# A minibinder against an acidic patch on a Lactobacillales relaxase domain

An aspartate stands out on the helical surface of this target, a relaxase/mobilization nuclease domain-containing protein from Lactobacillales. Tryptophan, lysine and arginine side chains from a 74-residue minibinder all converge on it. Every structure and binding outcome here is a computer prediction based on the modelled interface, and none is measured.

Target sequence: PTWKDQIRQAVDHTMQNPLIRDFQAFQADLKQQAVKVWERGKHLTYQLLGTNYKSRGTKLGLDYEKETIFNELASRQTQARINQQPVRTINATIDPAQSNPGRTPKLPGHSDSTASHS

Starting binder: MLMMVLKMVKYIYESNSSYEIISMLMNAVYNAYSMYFSWDEKKIIRRAMQKYKRRARRAEAKRNGLPVPEEDQQ

That aspartate is the target's Asp63, which forms an acidic patch with Asp12 and Glu72. The binder faces it with its third helix, carrying Trp39, Asp40, Lys42, Lys43, Arg46 and Arg47, while Met35 reaches over from the second helix. All mutations are in the binder, and each variant is built on the running best, initially the starting design.

## The lysines facing target Asp12 and Glu72

According to the prediction, Lys42Asn with Lys43Tyr makes the binder far worse at holding the target. In the starting design, binder Lys42 forms a salt bridge with target Glu72, while Lys43 pairs with target Asp12, lies against Asp63 and hydrogen bonds to Tyr64. The variant cannot be placed reliably, plausibly because neutral side chains leave those acids without partners.

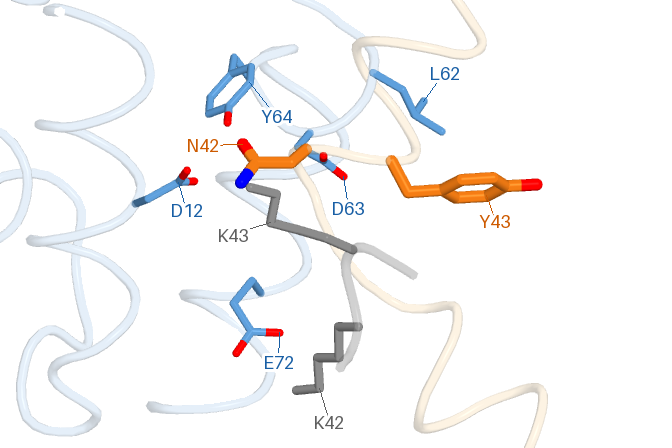
Lys43Tyr and Lys42Asn overlaid on the earlier pose, with old side chains gray, new ones orange, and target Asp12, Asp63, Tyr64 and Glu72 blue. Only one of the repeated predictions is pictured each time, with dashes for its possible hydrogen bonds; the description keeps to bonds found in a majority of the models.

Should Tyr30Trp, Lys43Phe and Gln50Arg be adopted, the target is expected to be held far more weakly. Beforehand, binder Tyr30 has no lasting contact and Gln50 only grazes target Leu62. No dependable binding mode emerges afterwards. Position 43 is the likeliest cause, since phenylalanine supplies neither lysine's charge nor its hydrogen bond.

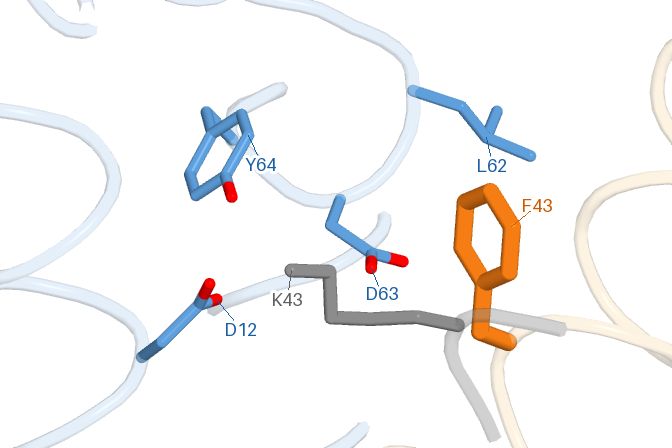
Lys43Phe beside target Asp12, Leu62, Asp63 and Tyr64.

With Asp40Tyr, Lys42Glu and Gln50Glu installed, the design is predicted to be a far inferior binder, and its position becomes uncertain. Binder Asp40 originally hydrogen bonds to target Gln16, a role that bulky tyrosine may not fill. Glutamate at 42 would also set a negative charge against target Glu72, probably turning attraction into repulsion.

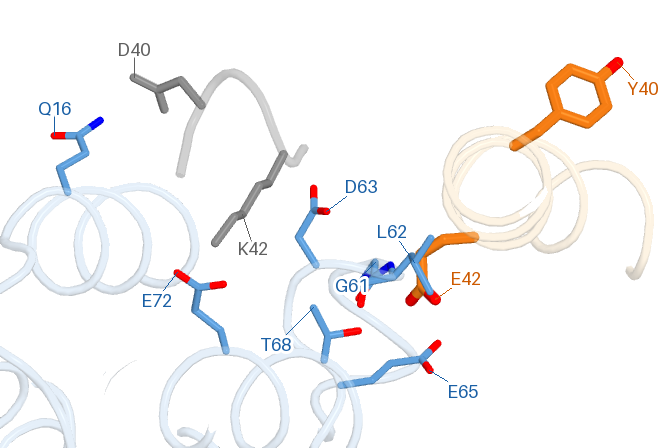
Asp40Tyr and Lys42Glu overlaid on the earlier pose, near target Gln16, Asp63 and Glu72.

## Along the third helix

What Ile44Lys, Gln50Lys and Gln73His do is leave predicted binding about as it was. Binder positions 44 and 73 make no stable contact before or after. Lys50 rests more fully against target Leu62 than glutamine does, with no evident net benefit, so the starting design remains the running best.

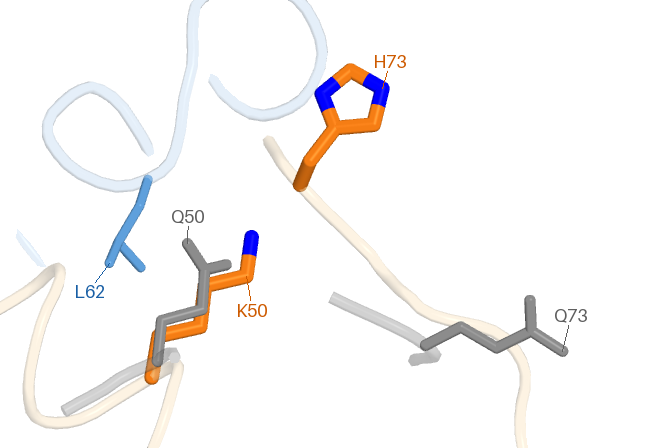
Gln50Lys and Gln73His, shown with target Leu62.

Met35Thr, Trp39Lys and Arg46Lys make the binder far worse at holding the target in the model. Binder Trp39 normally hydrogen bonds to target Asp12 and nestles among Asp12, Met15, Gln16, Asp63, Ile69 and Glu72. Binder Met35 leans on target Gln79, and Arg46 pairs with target Asp63 while touching Leu62 and Thr68. The variant finds no convincing placement, perhaps because a slender lysine cannot cover the same surface as an indole ring.

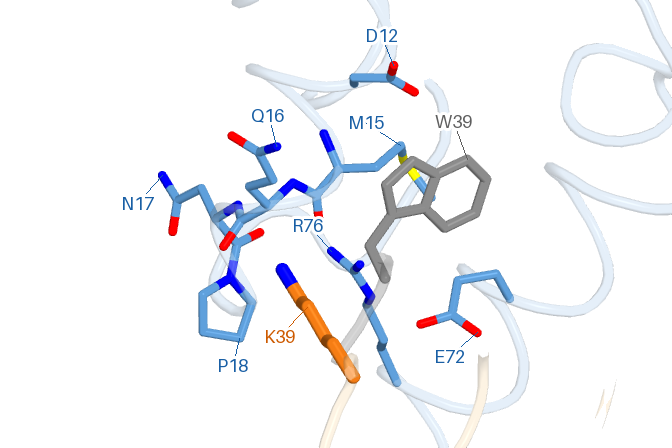
Trp39Lys overlaid on the earlier pose, among target Asp12, Met15, Gln16 and Glu72.

## Around target Asp63

Should Arg47Tyr and Glu70Lys be adopted, the target is predicted to be held more tightly. The contacts do not explain this: binder position 47 gives up its salt bridge to target Asp63, and neither Tyr47 nor loop position 70 steadily engages the target. Replacing an acid with lysine might help at long range near an acidic site. Both mutations enter the running best.

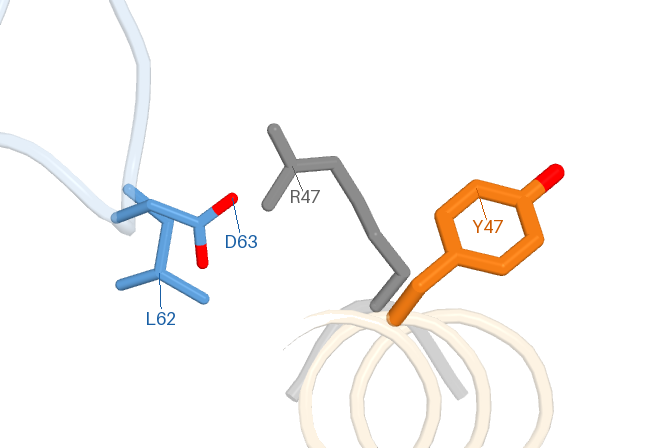
Arg47Tyr beside target Leu62 and Asp63.

With Lys42Met and Lys43Glu installed, the modelled binder proves far inferior and has no reliable docking position. Methionine cannot reproduce the salt bridge to target Glu72, and glutamate would face target Asp12 and Asp63 with a like charge. Lost electrostatic complementarity is a reasonable reading.

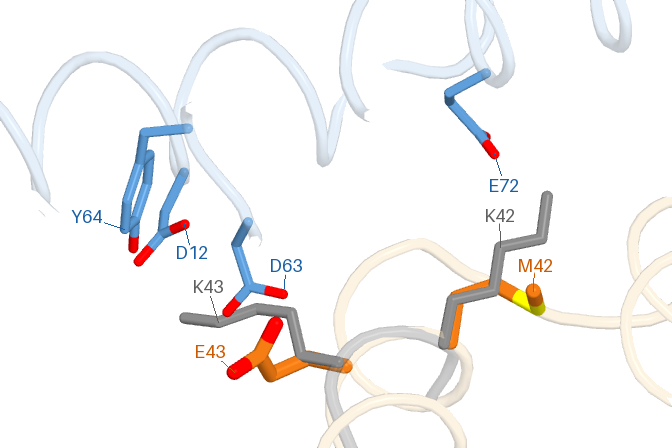
Lys43Glu and Lys42Met overlaid on the earlier pose, with target Asp12, Asp63, Tyr64 and Glu72.

What Tyr30Phe, Tyr47Arg and Pro69Gly do is boost predicted binding greatly. The restored binder Arg47 pairs with target Asp63 again, and Arg46 gains a salt bridge to target Glu72. Binder positions 30 and 69 stay out of steady contact. The added ion pairs may help, but an earlier variant improves while losing Arg47, so arginine cannot take sole credit. This variant becomes the running best.

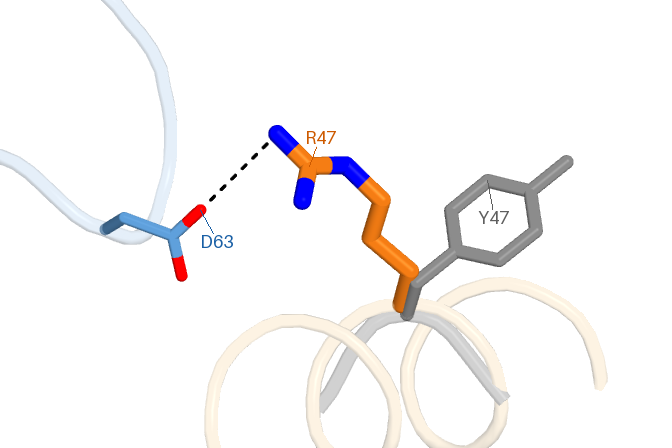
Tyr47Arg beside target Asp63.

According to the prediction, Leu25Lys, Ala28Ser and Arg47His make the binder better at holding the target. Binder His47 hydrogen bonds to target Asp63 in place of the salt bridge, and Arg46 loses its pairing with target Glu72. Binder positions 25 and 28 become more polar without engaging the target. The contacts offer no clear reason for the gain, and all three mutations are carried forward.

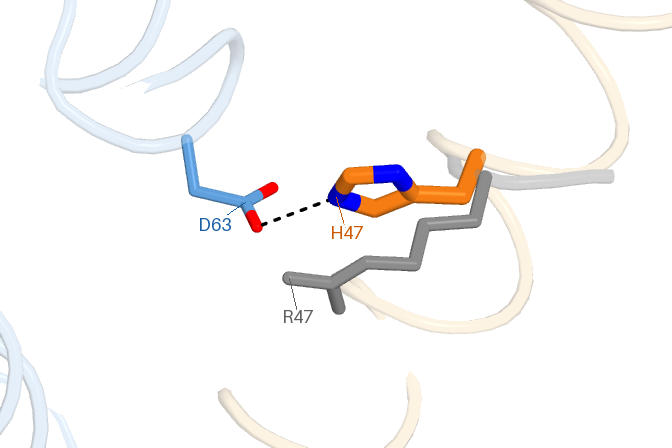
Arg47His beside target Asp63.

Should Lys42Gly, His47Arg and Lys53Leu be adopted, the target is expected to be held more weakly. Binder Arg47 recovers its salt bridge to target Asp63, but Gly42 loses touch with target Glu72 and the binder shifts. Position 53 remains outside the interface. Glycine removes a charge and may also loosen the helix.

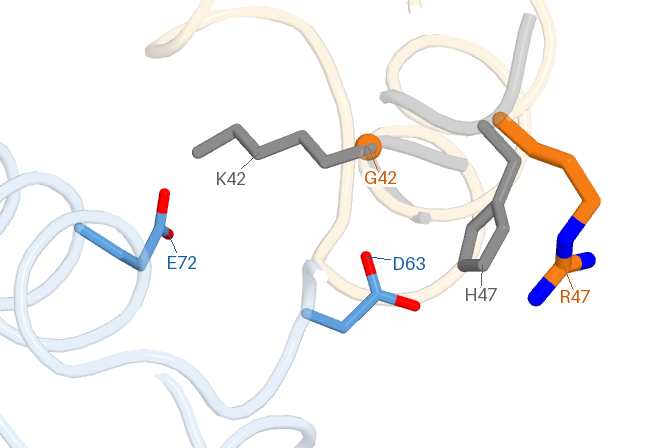
His47Arg and Lys42Gly, with target Asp63 and Glu72.

With Ser34Thr and Arg46Glu installed, the design is computed to be a far inferior binder. In the running best, Ser34 hydrogen bonds to target Ser75, which threonine only brushes. Binder Glu46 forfeits the salt bridge to target Asp63 and merely skims Leu62 and Thr68 in a shifted pose. Charge repulsion is plausible, though the lost hydrogen bond may contribute.

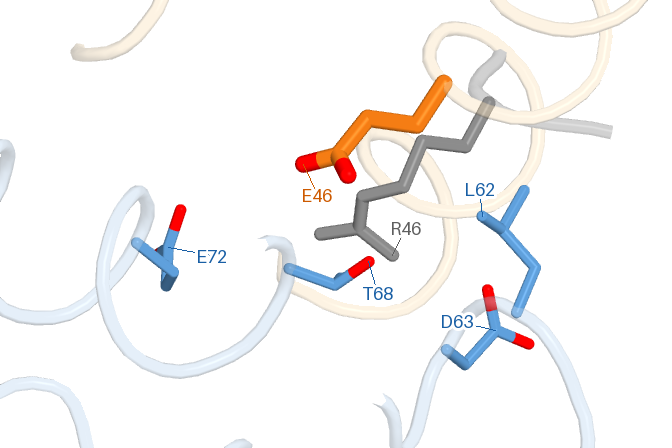
Arg46Glu among target Leu62, Asp63, Thr68 and Glu72.

## The tryptophan site by target Met15 and Ile69

What Trp39Arg and His47Lys do is sharply reduce predicted binding, leaving no trustworthy arrangement of the complex. Binder Trp39 lies against target Met15 and Ile69 as well as the acids, and His47 hydrogen bonds to target Asp63. Extra positive charge apparently cannot substitute for those interactions.

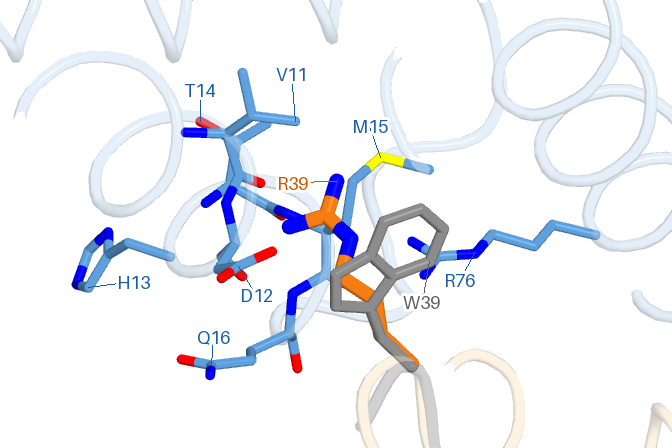
Trp39Arg overlaid on the earlier pose, near target Asp12, Met15, Gln16 and Arg76.

In the model, Met35Gln with Trp39Leu makes the binder far worse at holding the target, and its placement is unresolved. Leucine is hydrophobic, but it is smaller than tryptophan and its side chain cannot hydrogen bond to target Asp12. Glutamine also replaces the nonpolar side chain resting on target Gln79, so both changes may matter.

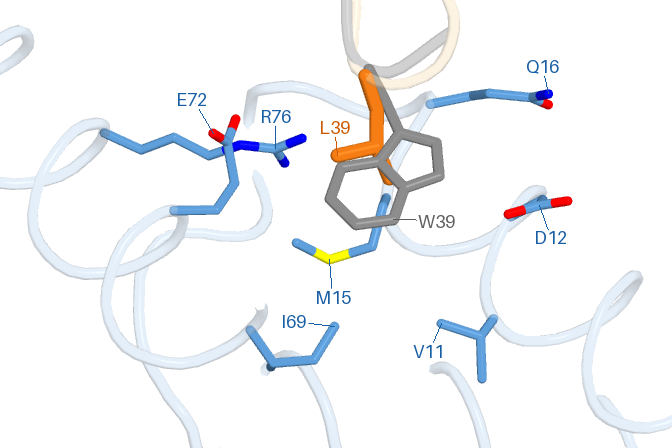
Trp39Leu overlaid on the earlier pose, among target Asp12, Met15, Ile69 and Glu72.

Should Trp39Phe and Arg46Lys be adopted, the predicted hold on the target is far weaker. Both mutations are conservative, yet no well-defined complex results. Phenylalanine lacks the indole NH that can donate to target Asp12, and lysine offers target Asp63 less reach than arginine. Aromaticity and charge alone seem insufficient for at least one of these positions.

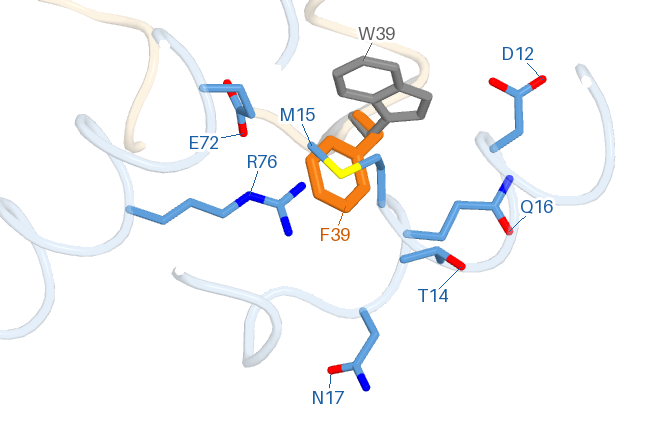
Trp39Phe overlaid on the earlier pose, among target Asp12, Met15, Gln16 and Glu72.

With Ser34His, Trp39His and Lys43Gln installed, the binder is predicted to be far inferior, again without a settled orientation. Histidine can donate a hydrogen bond but covers less surface than tryptophan, and glutamine cannot form lysine's salt bridge to target Asp12. The serine that bonds to target Ser75 is gone too, so the causes cannot be separated.

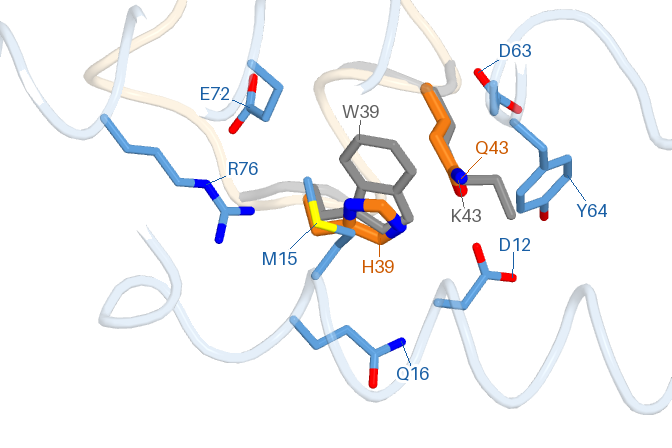
Trp39His and Lys43Gln overlaid on the earlier pose, with target Asp12, Met15, Asp63 and Tyr64.

## The rim at target Gln79 and the acidic face

What Met35Phe, Lys42Gln and Arg46Met do is greatly reduce computed binding. The binder adopts a different pose, in which Phe35 leaves target Gln79, Gln42 grazes target Pro18, and Met46 sits against target Gln16 and Pro18. The former salt bridges to target Glu72 and Asp63 may therefore help set the helix's orientation.

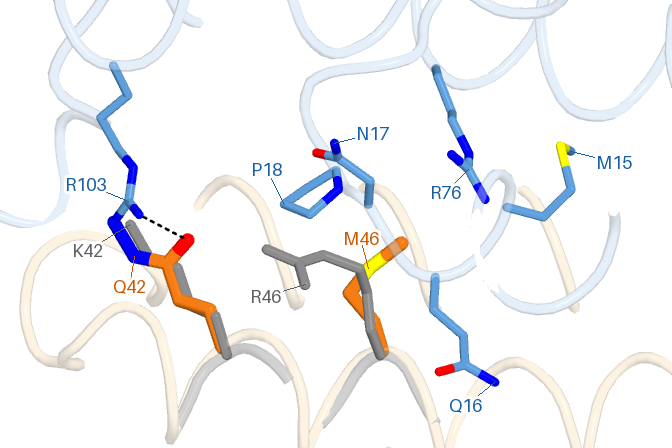
Arg46Met and Lys42Gln, with the old binder overlaid on the new pose, near target Met15, Gln16 and Pro18.

According to the prediction, Met35Leu, Lys42Gln and His47Glu make the binder worse at holding the target. The pose shifts, although binder Leu35 still meets target Gln79 and Gln42 keeps a hydrogen bond to target Glu72 in place of the salt bridge. Binder Glu47 loses contact with target Asp63, as might be expected between acids.

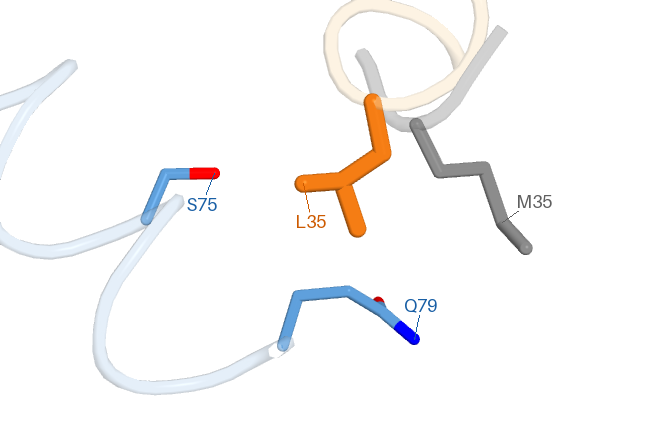
Met35Leu beside target Ser75 and Gln79.

Should Ser15Lys, Ile21Val and His47Arg be adopted, the target is expected to be held about equally tightly. Binder positions 15 and 21 make no sustained contact. Binder Arg47 trades histidine's hydrogen bond for a salt bridge to target Asp63, and Arg46 regains target Glu72. More ion pairs need not improve a design, and the running best is unchanged.

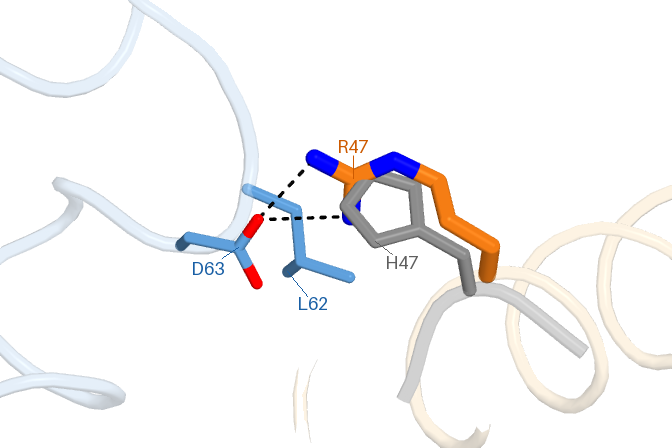
His47Arg beside target Leu62 and Asp63.

With Lys42Trp, Lys43Met and Arg46His installed, the modelled binder is far inferior and cannot be positioned with confidence. The original side chains pair with target Glu72, Asp12 and Asp63, respectively. Their largely neutral replacements probably offer too little to so acidic a surface.

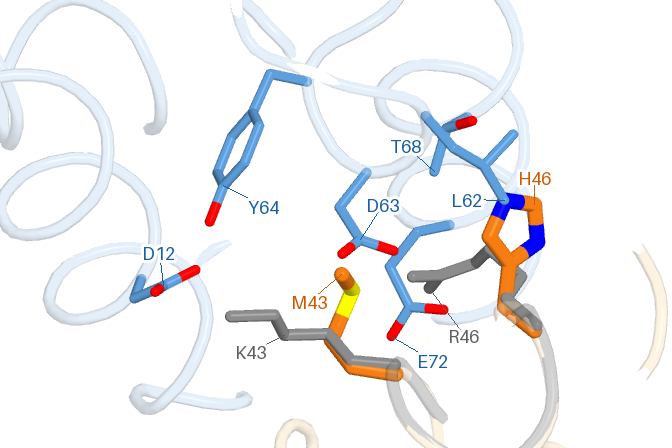
Arg46His and Lys43Met overlaid on the earlier pose, with target Asp12, Asp63, Tyr64 and Glu72.

## The whole interface

The overall best design carries Leu25Lys, Ala28Ser, Tyr30Phe, Arg47His, Pro69Gly and Glu70Lys. It is predicted to bind far better than the starting design, with a confidently modelled interface.

Final binder: MLMMVLKMVKYIYESNSSYEIISMKMNSVFNAYSMYFSWDEKKIIRHAMQKYKRRARRAEAKRNGLPVGKEDQQ

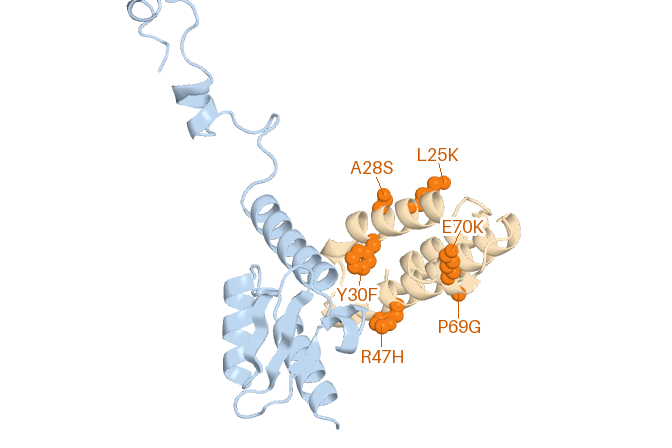
The final complex, with the target pale blue, the binder pale orange, and side chains that differ from the start as orange spheres.

Of the changed residues, only His47 steadily touches the target, so direct contacts leave much of the gain unexplained. Because mutations always come in groups, the preferences of individual positions are inferences.

The predictions favor a binder that keeps Trp39, whose broad ring covers target Met15 and Ile69 and hydrogen bonds to Asp12. Around it they favor long, positive side chains: Lys42 for target Glu72, Lys43 for target Asp12 and Tyr64, and Arg46 for target Asp63. At the edges, binder Ser34 and Asp40 hydrogen bond to target Ser75 and Gln16, while binder Met35 and Gln50 rest against target Gln79 and Leu62. Binder position 47 is more permissive, with histidine, arginine and tyrosine each appearing in an improved variant.

The predictions disfavor replacing the tryptophan, stripping the positive charges from binder positions 42, 43 and 46, or placing acids at those positions or at 47. They favor keeping this core intact and varying the residues around it.